User: The target is the bacterial cell shape determination protein CcmA.

Target sequence: MSMFSKEVGSKPEVRSAAAPVESALSIIATGMRITGDVETSGVLKVDGEINGSITGARQVLLGRGATVRGNVTAADVVIGGHVEGSVAALDRLELQATATIAGDIETRSIIVLEGARINGRVKMTDVAAVRSEPLRIARA

Starting minibinder sequence: GKVIKEIQLSKNLKMIFYEPEDPKDPWVPAILKRLRTGEEQRLEFSVPGGKKIPPDEYFKNANQ

A model of the two together, with the target as the first chain:
Amino acid sequence: MSMFSKEVGSKPEVRSAAAPVESALSIIATGMRITGDVETSGVLKVDGEINGSITGARQVLLGRGATVRGNVTAADVVIGGHVEGSVAALDRLELQATATIAGDIETRSIIVLEGARINGRVKMTDVAAVRSEPLRIARA
Amino acid sequence: GKVIKEIQLSKNLKMIFYEPEDPKDPWVPAILKRLRTGEEQRLEFSVPGGKKIPPDEYFKNANQ
Repeated sequence: MSMFSKEVGSKPEVRSAAAPVESALSIIATGMRITGDVETSGVLKVDGEINGSITGARQVLLGRGATVRGNVTAADVVIGGHVEGSVAALDRLELQATATIAGDIETRSIIVLEGARINGRVKMTDVAAVRSEPLRIARA
Repeated sequence: GKVIKEIQLSKNLKMIFYEPEDPKDPWVPAILKRLRTGEEQRLEFSVPGGKKIPPDEYFKNANQ
């Protein structure tokens, strides 16, 4: 039935590889300690300790037990752990109730849950670039 | 006055923004206050375009 769509002389395509970058997930588990920088293009979940910076990620998720001593840069950042350094969440930052940040934040949007602690400055970026008419159809 | 904006982030969490001492200072002082305990945490905000009052849109939790 799913004879690959009855194609003629065509076999399953060779993937040139690009698994969707957004779905790649890397995990730094509880108990891991990394000294050095971590660069990825997908999602990074951190439950351990990093002494260094995180760059390039689409999304960084820092669990409650995570510690990062260095800078975190990603499009979307969710923090439940501890960061000593700057956080640049280009699109969105969420600080969960267990989050602590000692350093500066730059983001377009910030969510702060009740227990979160911030010791530093928060630089908001231009929210207007998000879209002026997300729901209104067409430009008139 | 001293207070230029308050935003209720959740039932027990409020952000209070204050007028900077120096009108030319782009950093807006703020207090993150836990309403159950009275605990306060000081921080500063910079808002693009020279505005001193952060728009509510920056704090999505306030409009869940």

Expert: All structures and binding effects discussed here are computed predictions, not experimental findings.

User: Give a verdict on I53E+E57R: tighter, looser, or the same binding?

Expert: Tighter, by prediction, so this mutant becomes the running best. In a binder loop, Glu57 only grazes the target's Ser109, whereas Arg57 forms a salt bridge with target Asp126. Loop position 53 has no steady target contact either way. The new charge pair plausibly outweighs some packing lost at target Lys123 and Met124, but neither substitution is tested alone.

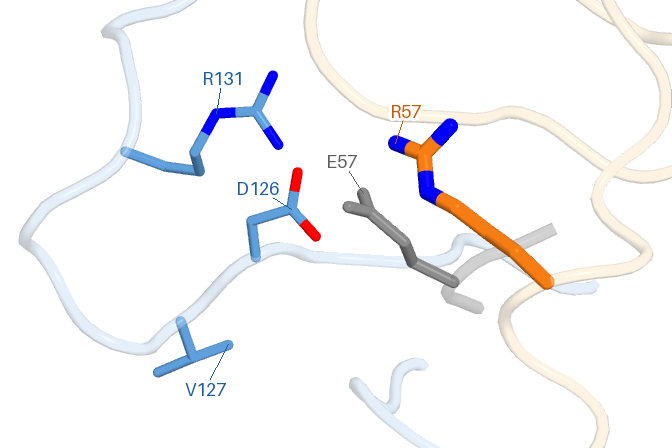
E57R is shown with the old side chain in gray, the new one in orange, and target Asp126, Val127 and Arg131 in blue. Here and below, any dashes link polar atoms that lie close in one sampled model; some don't hold up in repeat predictions, and the text doesn't count them.

User: Where does the V3I+V47W mutant land relative to the running best?

Expert: Above it in the predictions, and both substitutions carry forward. Binder position 3 stays off the interface, and loop residue Trp47 just brushes target Met124, as valine does. Binder Phe45 regains its packing against Met124 while a few other contacts fade, so the cause of the gain is unclear.

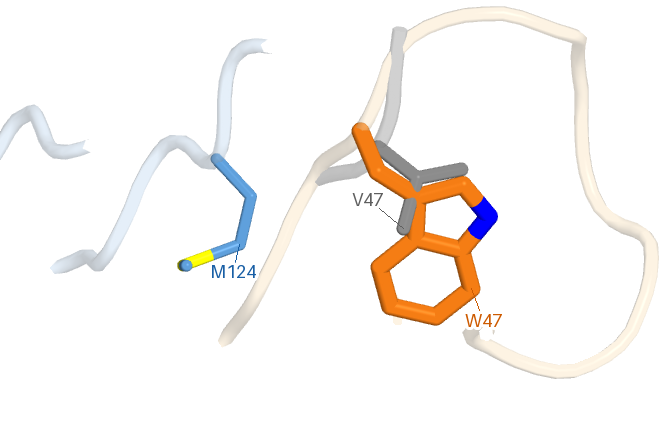
V47W is shown beside target Met124.

User: Can you tell me whether F45L+K60N improves or worsens binding to the target?

Expert: It worsens predicted binding greatly. In the running best, Phe45 on strand 4 rests against target Val122 and Met124, while loop residue Lys60 lies against target Ser109 and Ile111 and pairs its backbone with Ile110. The mutant cannot be placed reliably, so its contacts are unknown, and either substitution could be responsible.

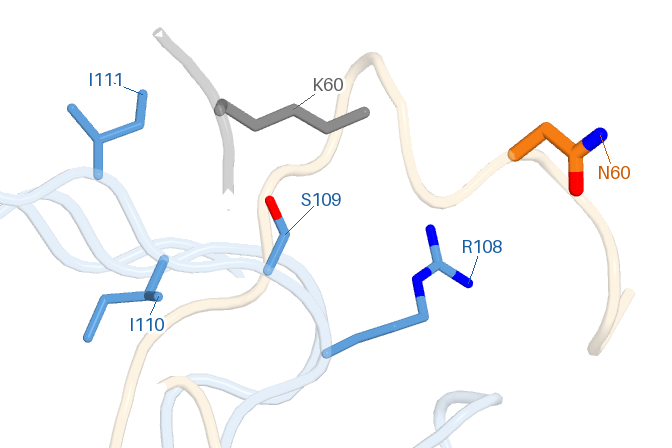
K60N is overlaid on the earlier design's pose, near target Ser109, Ile110 and Ile111.

User: Is W27Y+F59Y tighter, looser, or the same?

Expert: Far looser, as modelled. The binder's loop residues Trp27 and Phe59 lie against target Arg121 and Ile110 respectively, and with two tyrosines no dependable binding arrangement emerges. A smaller ring may cover the arginine less well, or a hydroxyl may suit the nonpolar isoleucine poorly.

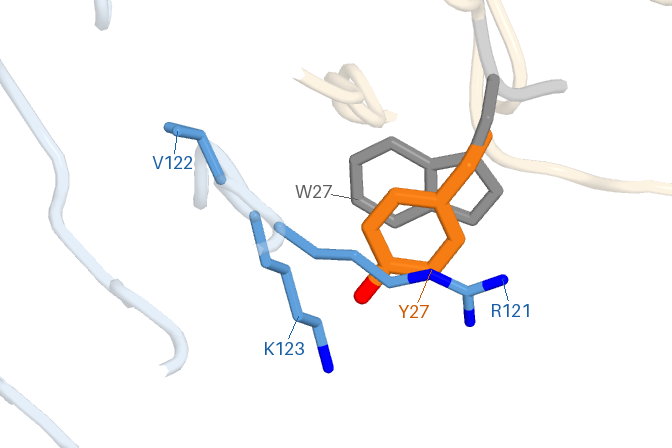
W27Y is shown with target Arg121, Val122 and Lys123.

User: Where does L43G land against the running best?

Expert: Below it, by prediction. Leu43 on binder strand 4 packs against target Ile118, while glycine merely skims target Gly120. Binder Phe45 also loses contact with target Met124. Removing the side chain probably costs hydrophobic burial and makes the strand more flexible.

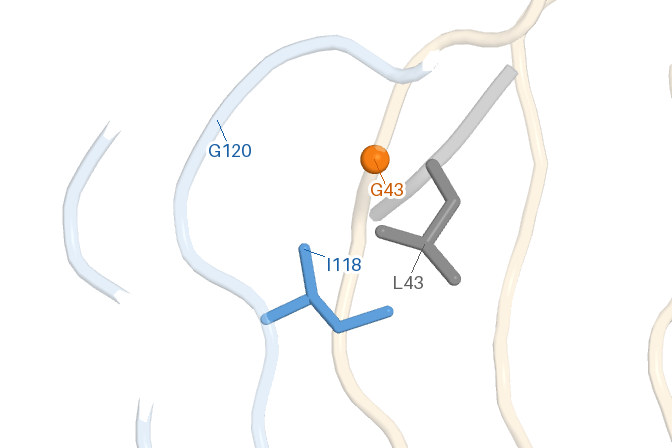
L43G is shown with target Ile118 and Gly120.

User: Does E39R+K60S improve or worsen binding?

Expert: It is predicted to worsen it. Glu39 on binder strand 4 forms a salt bridge with target Arg117, whereas the like-charged Arg39 finds no lasting contact. Binder Ser60 keeps the contacts with target Ile110 and Ile111 and hydrogen-bonds to Ser109. The lost bridge therefore seems the likelier cause, though it is not isolated.

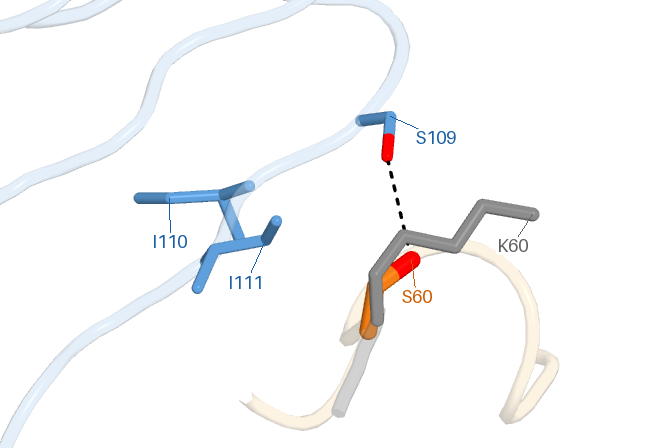
K60S is shown with target Ser109, Ile110 and Ile111.

User: What is the verdict on R42I+S46V: tighter, looser, or the same?

Expert: About the same in the predictions, so the running best stands. On binder strand 4, Ile42 gives up arginine's faint contact with target Ile118. Val46 keeps serine's backbone hydrogen bonds to target Val122 and Met124 and adds packing against Lys123. Those bonds need no particular side chain, which may explain the tolerance.

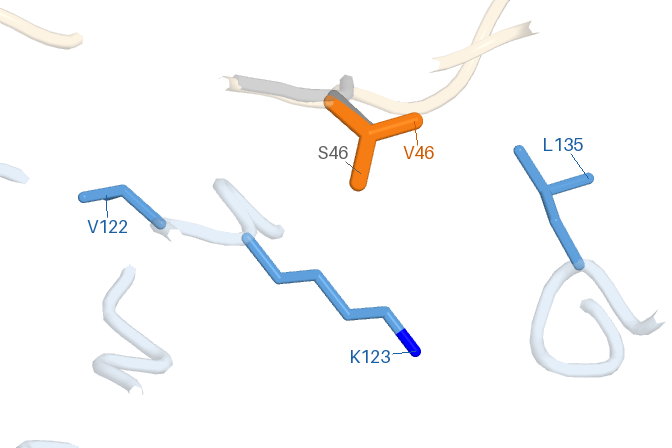
S46V is shown near target Val122 and Lys123, with the old binder overlaid on the new pose.

User: Where does E39D+P48K fall relative to the running best?

Expert: Below it, as computed. Binder Asp39 keeps the negative charge but loses the bridge to target Arg117, perhaps because it is too short. The binder's loop residue Pro48 sits against target Thr125 and Asp126, whereas Lys48 only grazes Met124 and Asp126. Either loss could matter.

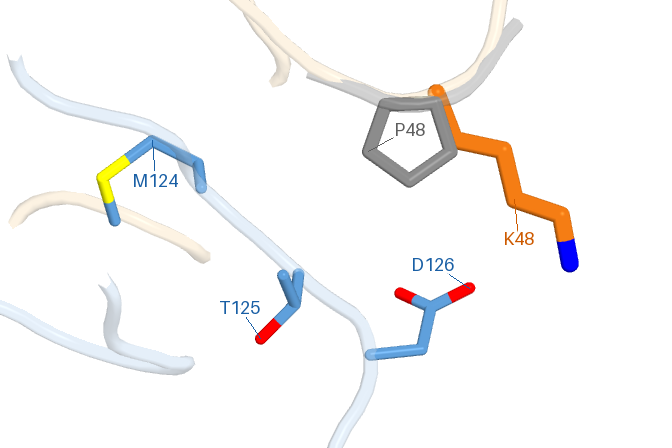
P48K is shown with target Met124, Thr125 and Asp126.

User: Can you tell me whether Y58I improves or worsens binding?

Expert: It sharply worsens predicted binding. The binder's loop residue Tyr58 pairs its backbone with target Ile110, packs against Met124 and Asp126, and hydrogen-bonds to Asp126. Ile58 retains only the Met124 contact, and binder Arg57 loses its salt bridge too. The shorter, branched side chain may shift the whole loop out of position.

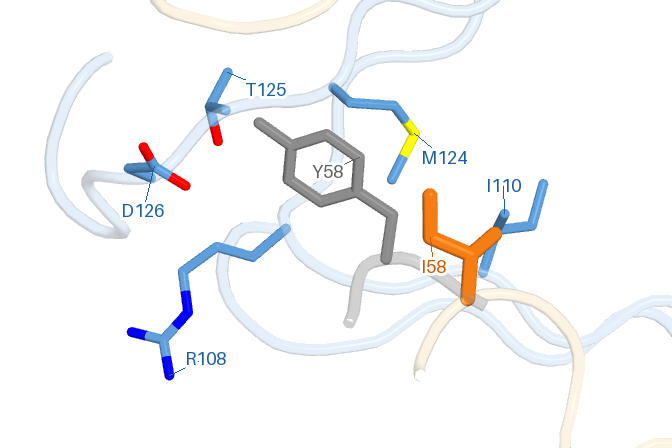
Y58I is shown with target Ile110, Met124 and Asp126.

User: Give a verdict on L43F: tighter, looser, or the same?

Expert: Looser, by prediction. Binder Phe43 leans on target Val122 instead of Ile118. Since glycine also gives up Ile118 and fares worse, this position seems to need leucine's particular fit, and extra hydrophobic bulk does not replace it.

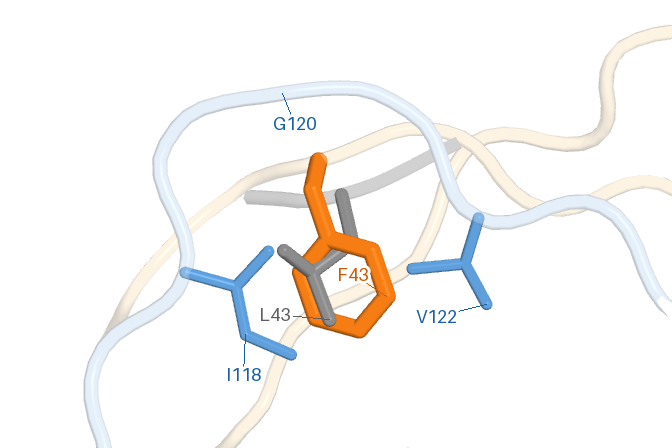
L43F is shown with target Ile118, Gly120 and Val122.

User: Where does E44R+F45E land relative to the running best?

Expert: Far below it in the predictions. Glu44 on binder strand 4 forms a salt bridge with target Arg121 and a backbone hydrogen bond with Val122, while binder Phe45 covers target Val122 and Met124. The mutant has no trustworthy placement. Charge repulsion at Arg121 and a carboxylate on a nonpolar patch are both plausible causes.

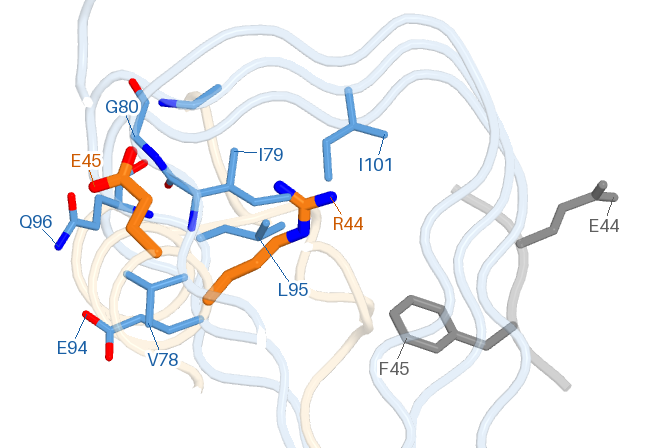
E44R+F45E is overlaid on the earlier design's pose, with target residues including Val78, Ile79, Glu94 and Leu95.

User: Does P48R improve or worsen binding?

Expert: It worsens it, as modelled. Binder Arg48 trades proline's packing against target Thr125 and Asp126 for glancing contacts with them and Met124, and forms no salt bridge. Lysine behaves similarly here, suggesting that a compact, rigid ring suits this loop better than a long, positive side chain.

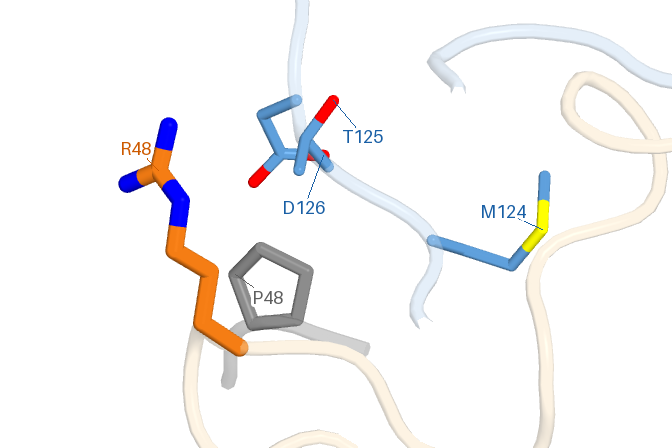
P48R is shown with target Met124, Thr125 and Asp126.

User: Is N12L+L32W tighter, looser, or the same?

Expert: Much looser, by prediction. Binder loop position 12 touches target Glu114 either way. On strand 3, Leu32 scarcely reaches target Val112 and Ala116, while Trp32 packs against Val112 and Ile118. However, binder Phe45 loses target Met124, and binder Lys60 loses target Ser109. The large ring may disturb the fit elsewhere, though N12L could contribute.

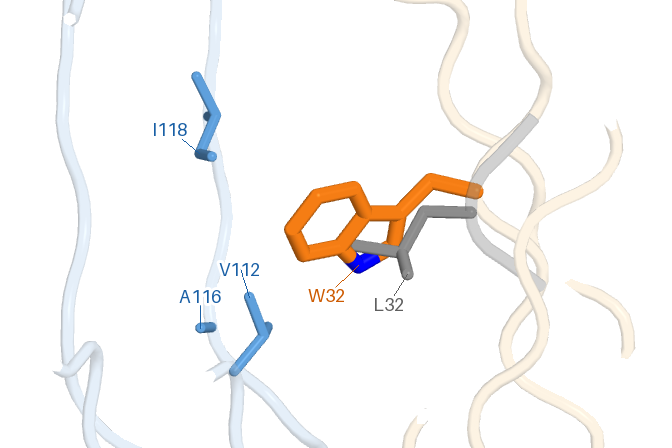
L32W is shown with target Val112, Ala116 and Ile118.

User: Where does R34N land relative to the running best?

Expert: Above it, as computed, and it becomes the running best. Arg34 on binder strand 3 hydrogen-bonds to the target backbone at Glu114 and Ala116, but sits close to the positive Arg117. Asn34 packs against Glu114 and hydrogen-bonds to it, and binder Gln41 picks up the bond to Ala116. The gain probably comes from relieving repulsion while keeping polar contacts.

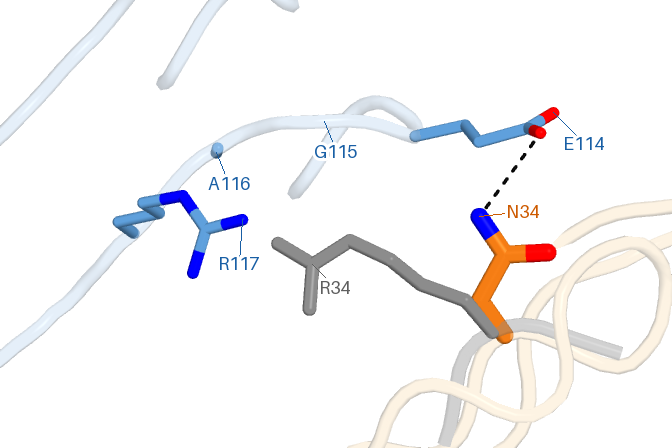
R34N is shown with target Glu114, Ala116 and Arg117.

User: Can you tell me whether Y58R improves or worsens binding?

Expert: It worsens predicted binding. Binder Arg58 keeps the backbone bond to target Ile110 and the packing against Met124, and adds a salt bridge with Asp126 and hydrogen bonds to the backbones of Arg108 and Thr125. These contacts do not explain the decline, though together with Y58I it suggests that tyrosine's flat ring fits better.

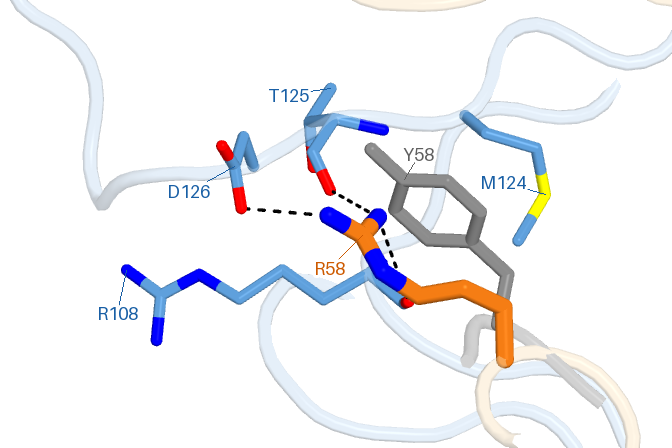
Y58R is shown with target Arg108, Met124, Thr125 and Asp126.

User: Give a verdict on Q41D+N61M: tighter, looser, or the same?

Expert: Much the same, by prediction, so neither is kept. On binder strand 4, Asp41 gains a salt bridge with target Arg117 and keeps glutamine's bond to the Ile118 backbone, but drops the one to Ala116. Binder Asn34 also loses target Glu114, so gains and losses may cancel. Loop position 61 only brushes target Ile111 either way.

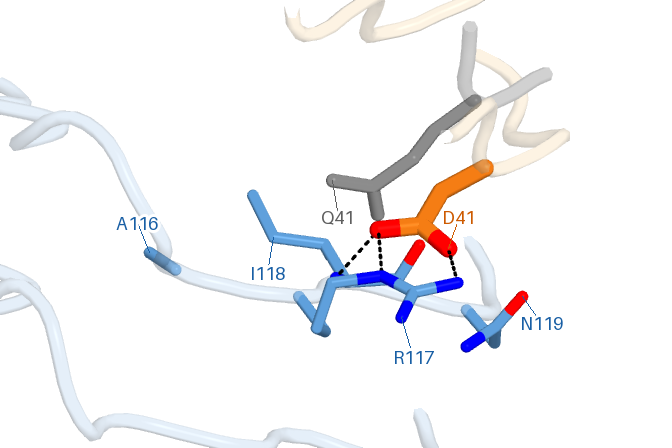
Q41D is shown with target Ala116, Arg117 and Ile118.

User: Where does L32D+N61E fall relative to the running best?

Expert: Below it in the predictions. Binder position 32 still grazes target Val112 and Ala116, and position 61 still grazes target Ile111, so the contacts offer no clear explanation. Placing charges beside these nonpolar residues may be costly.

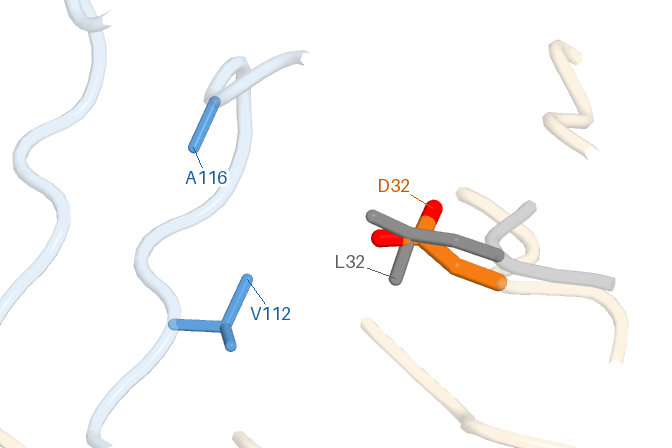
L32D is shown with target Val112 and Ala116.

User: Does L9F+F45P improve or worsen binding?

Expert: It greatly worsens modelled binding, and the binder sits differently. On strand 1, Leu9 hardly meets target Val112, whereas Phe9 packs against Ile110, Ile111 and Val112. Binder Pro45 loses phenylalanine's hold on target Val122 and Met124 and only skims Asp104 and Arg121. Proline may distort strand 4, but the two effects cannot be separated.

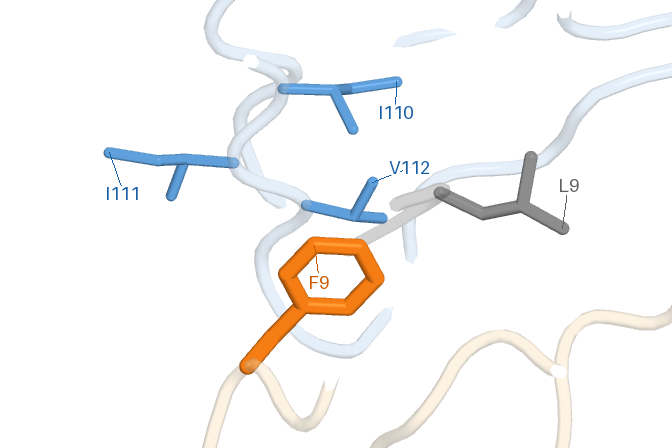
L9F is shown near target Ile110, Ile111 and Val112, with the old binder overlaid on the new pose.

User: Which design is best overall?

Expert: The one carrying V3I+R34N+V47W+I53E+E57R. It is predicted to bind far better than the start, with a confidently modelled interface.

Final sequence: GKIIKEIQLSKNLKMIFYEPEDPKDPWVPAILKNLRTGEEQRLEFSWPGGKKEPPDRYFKNANQ

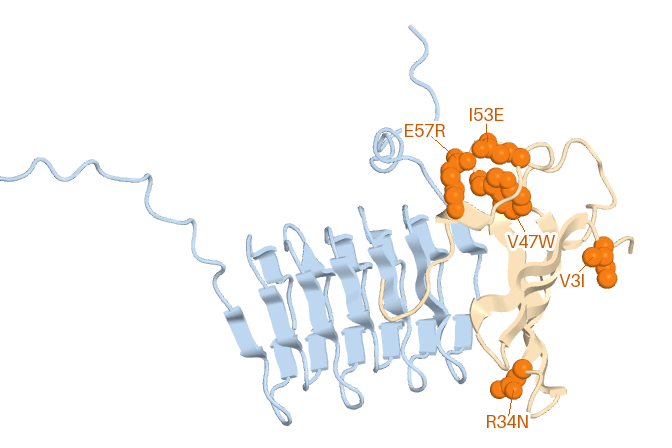
The final complex is shown with the target in pale blue, the binder in pale orange, and side chains that differ from the start as orange spheres.

User: What does this target want from a binder?

Expert: The predictions favor backbone pairing with two target strands: binder positions 44 and 46 with target Val122 and Met124, and positions 58 and 60 with target Ile110. Around those bonds they favor well-fitted nonpolar and aromatic side chains, with binder Leu43 on target Ile118, Tyr58 on Met124, and a compact Pro48 against Thr125 and Asp126. Binder Phe45 on target Val122 and Met124, Trp27 on Arg121 and Phe59 on Ile110 also look important, though that evidence comes from paired substitutions.

They also favor complementary charges, with binder Glu39 and Glu44 facing target Arg117 and Arg121, binder Arg57 facing target Asp126, and a neutral, polar residue at binder position 34. They argue against positive charge near the target's arginines, glycine or phenylalanine at binder position 43, long basic residues at 48, and replacing Tyr58. Less certainly, they disfavor replacing Phe45 or putting bulk or negative charge at position 32.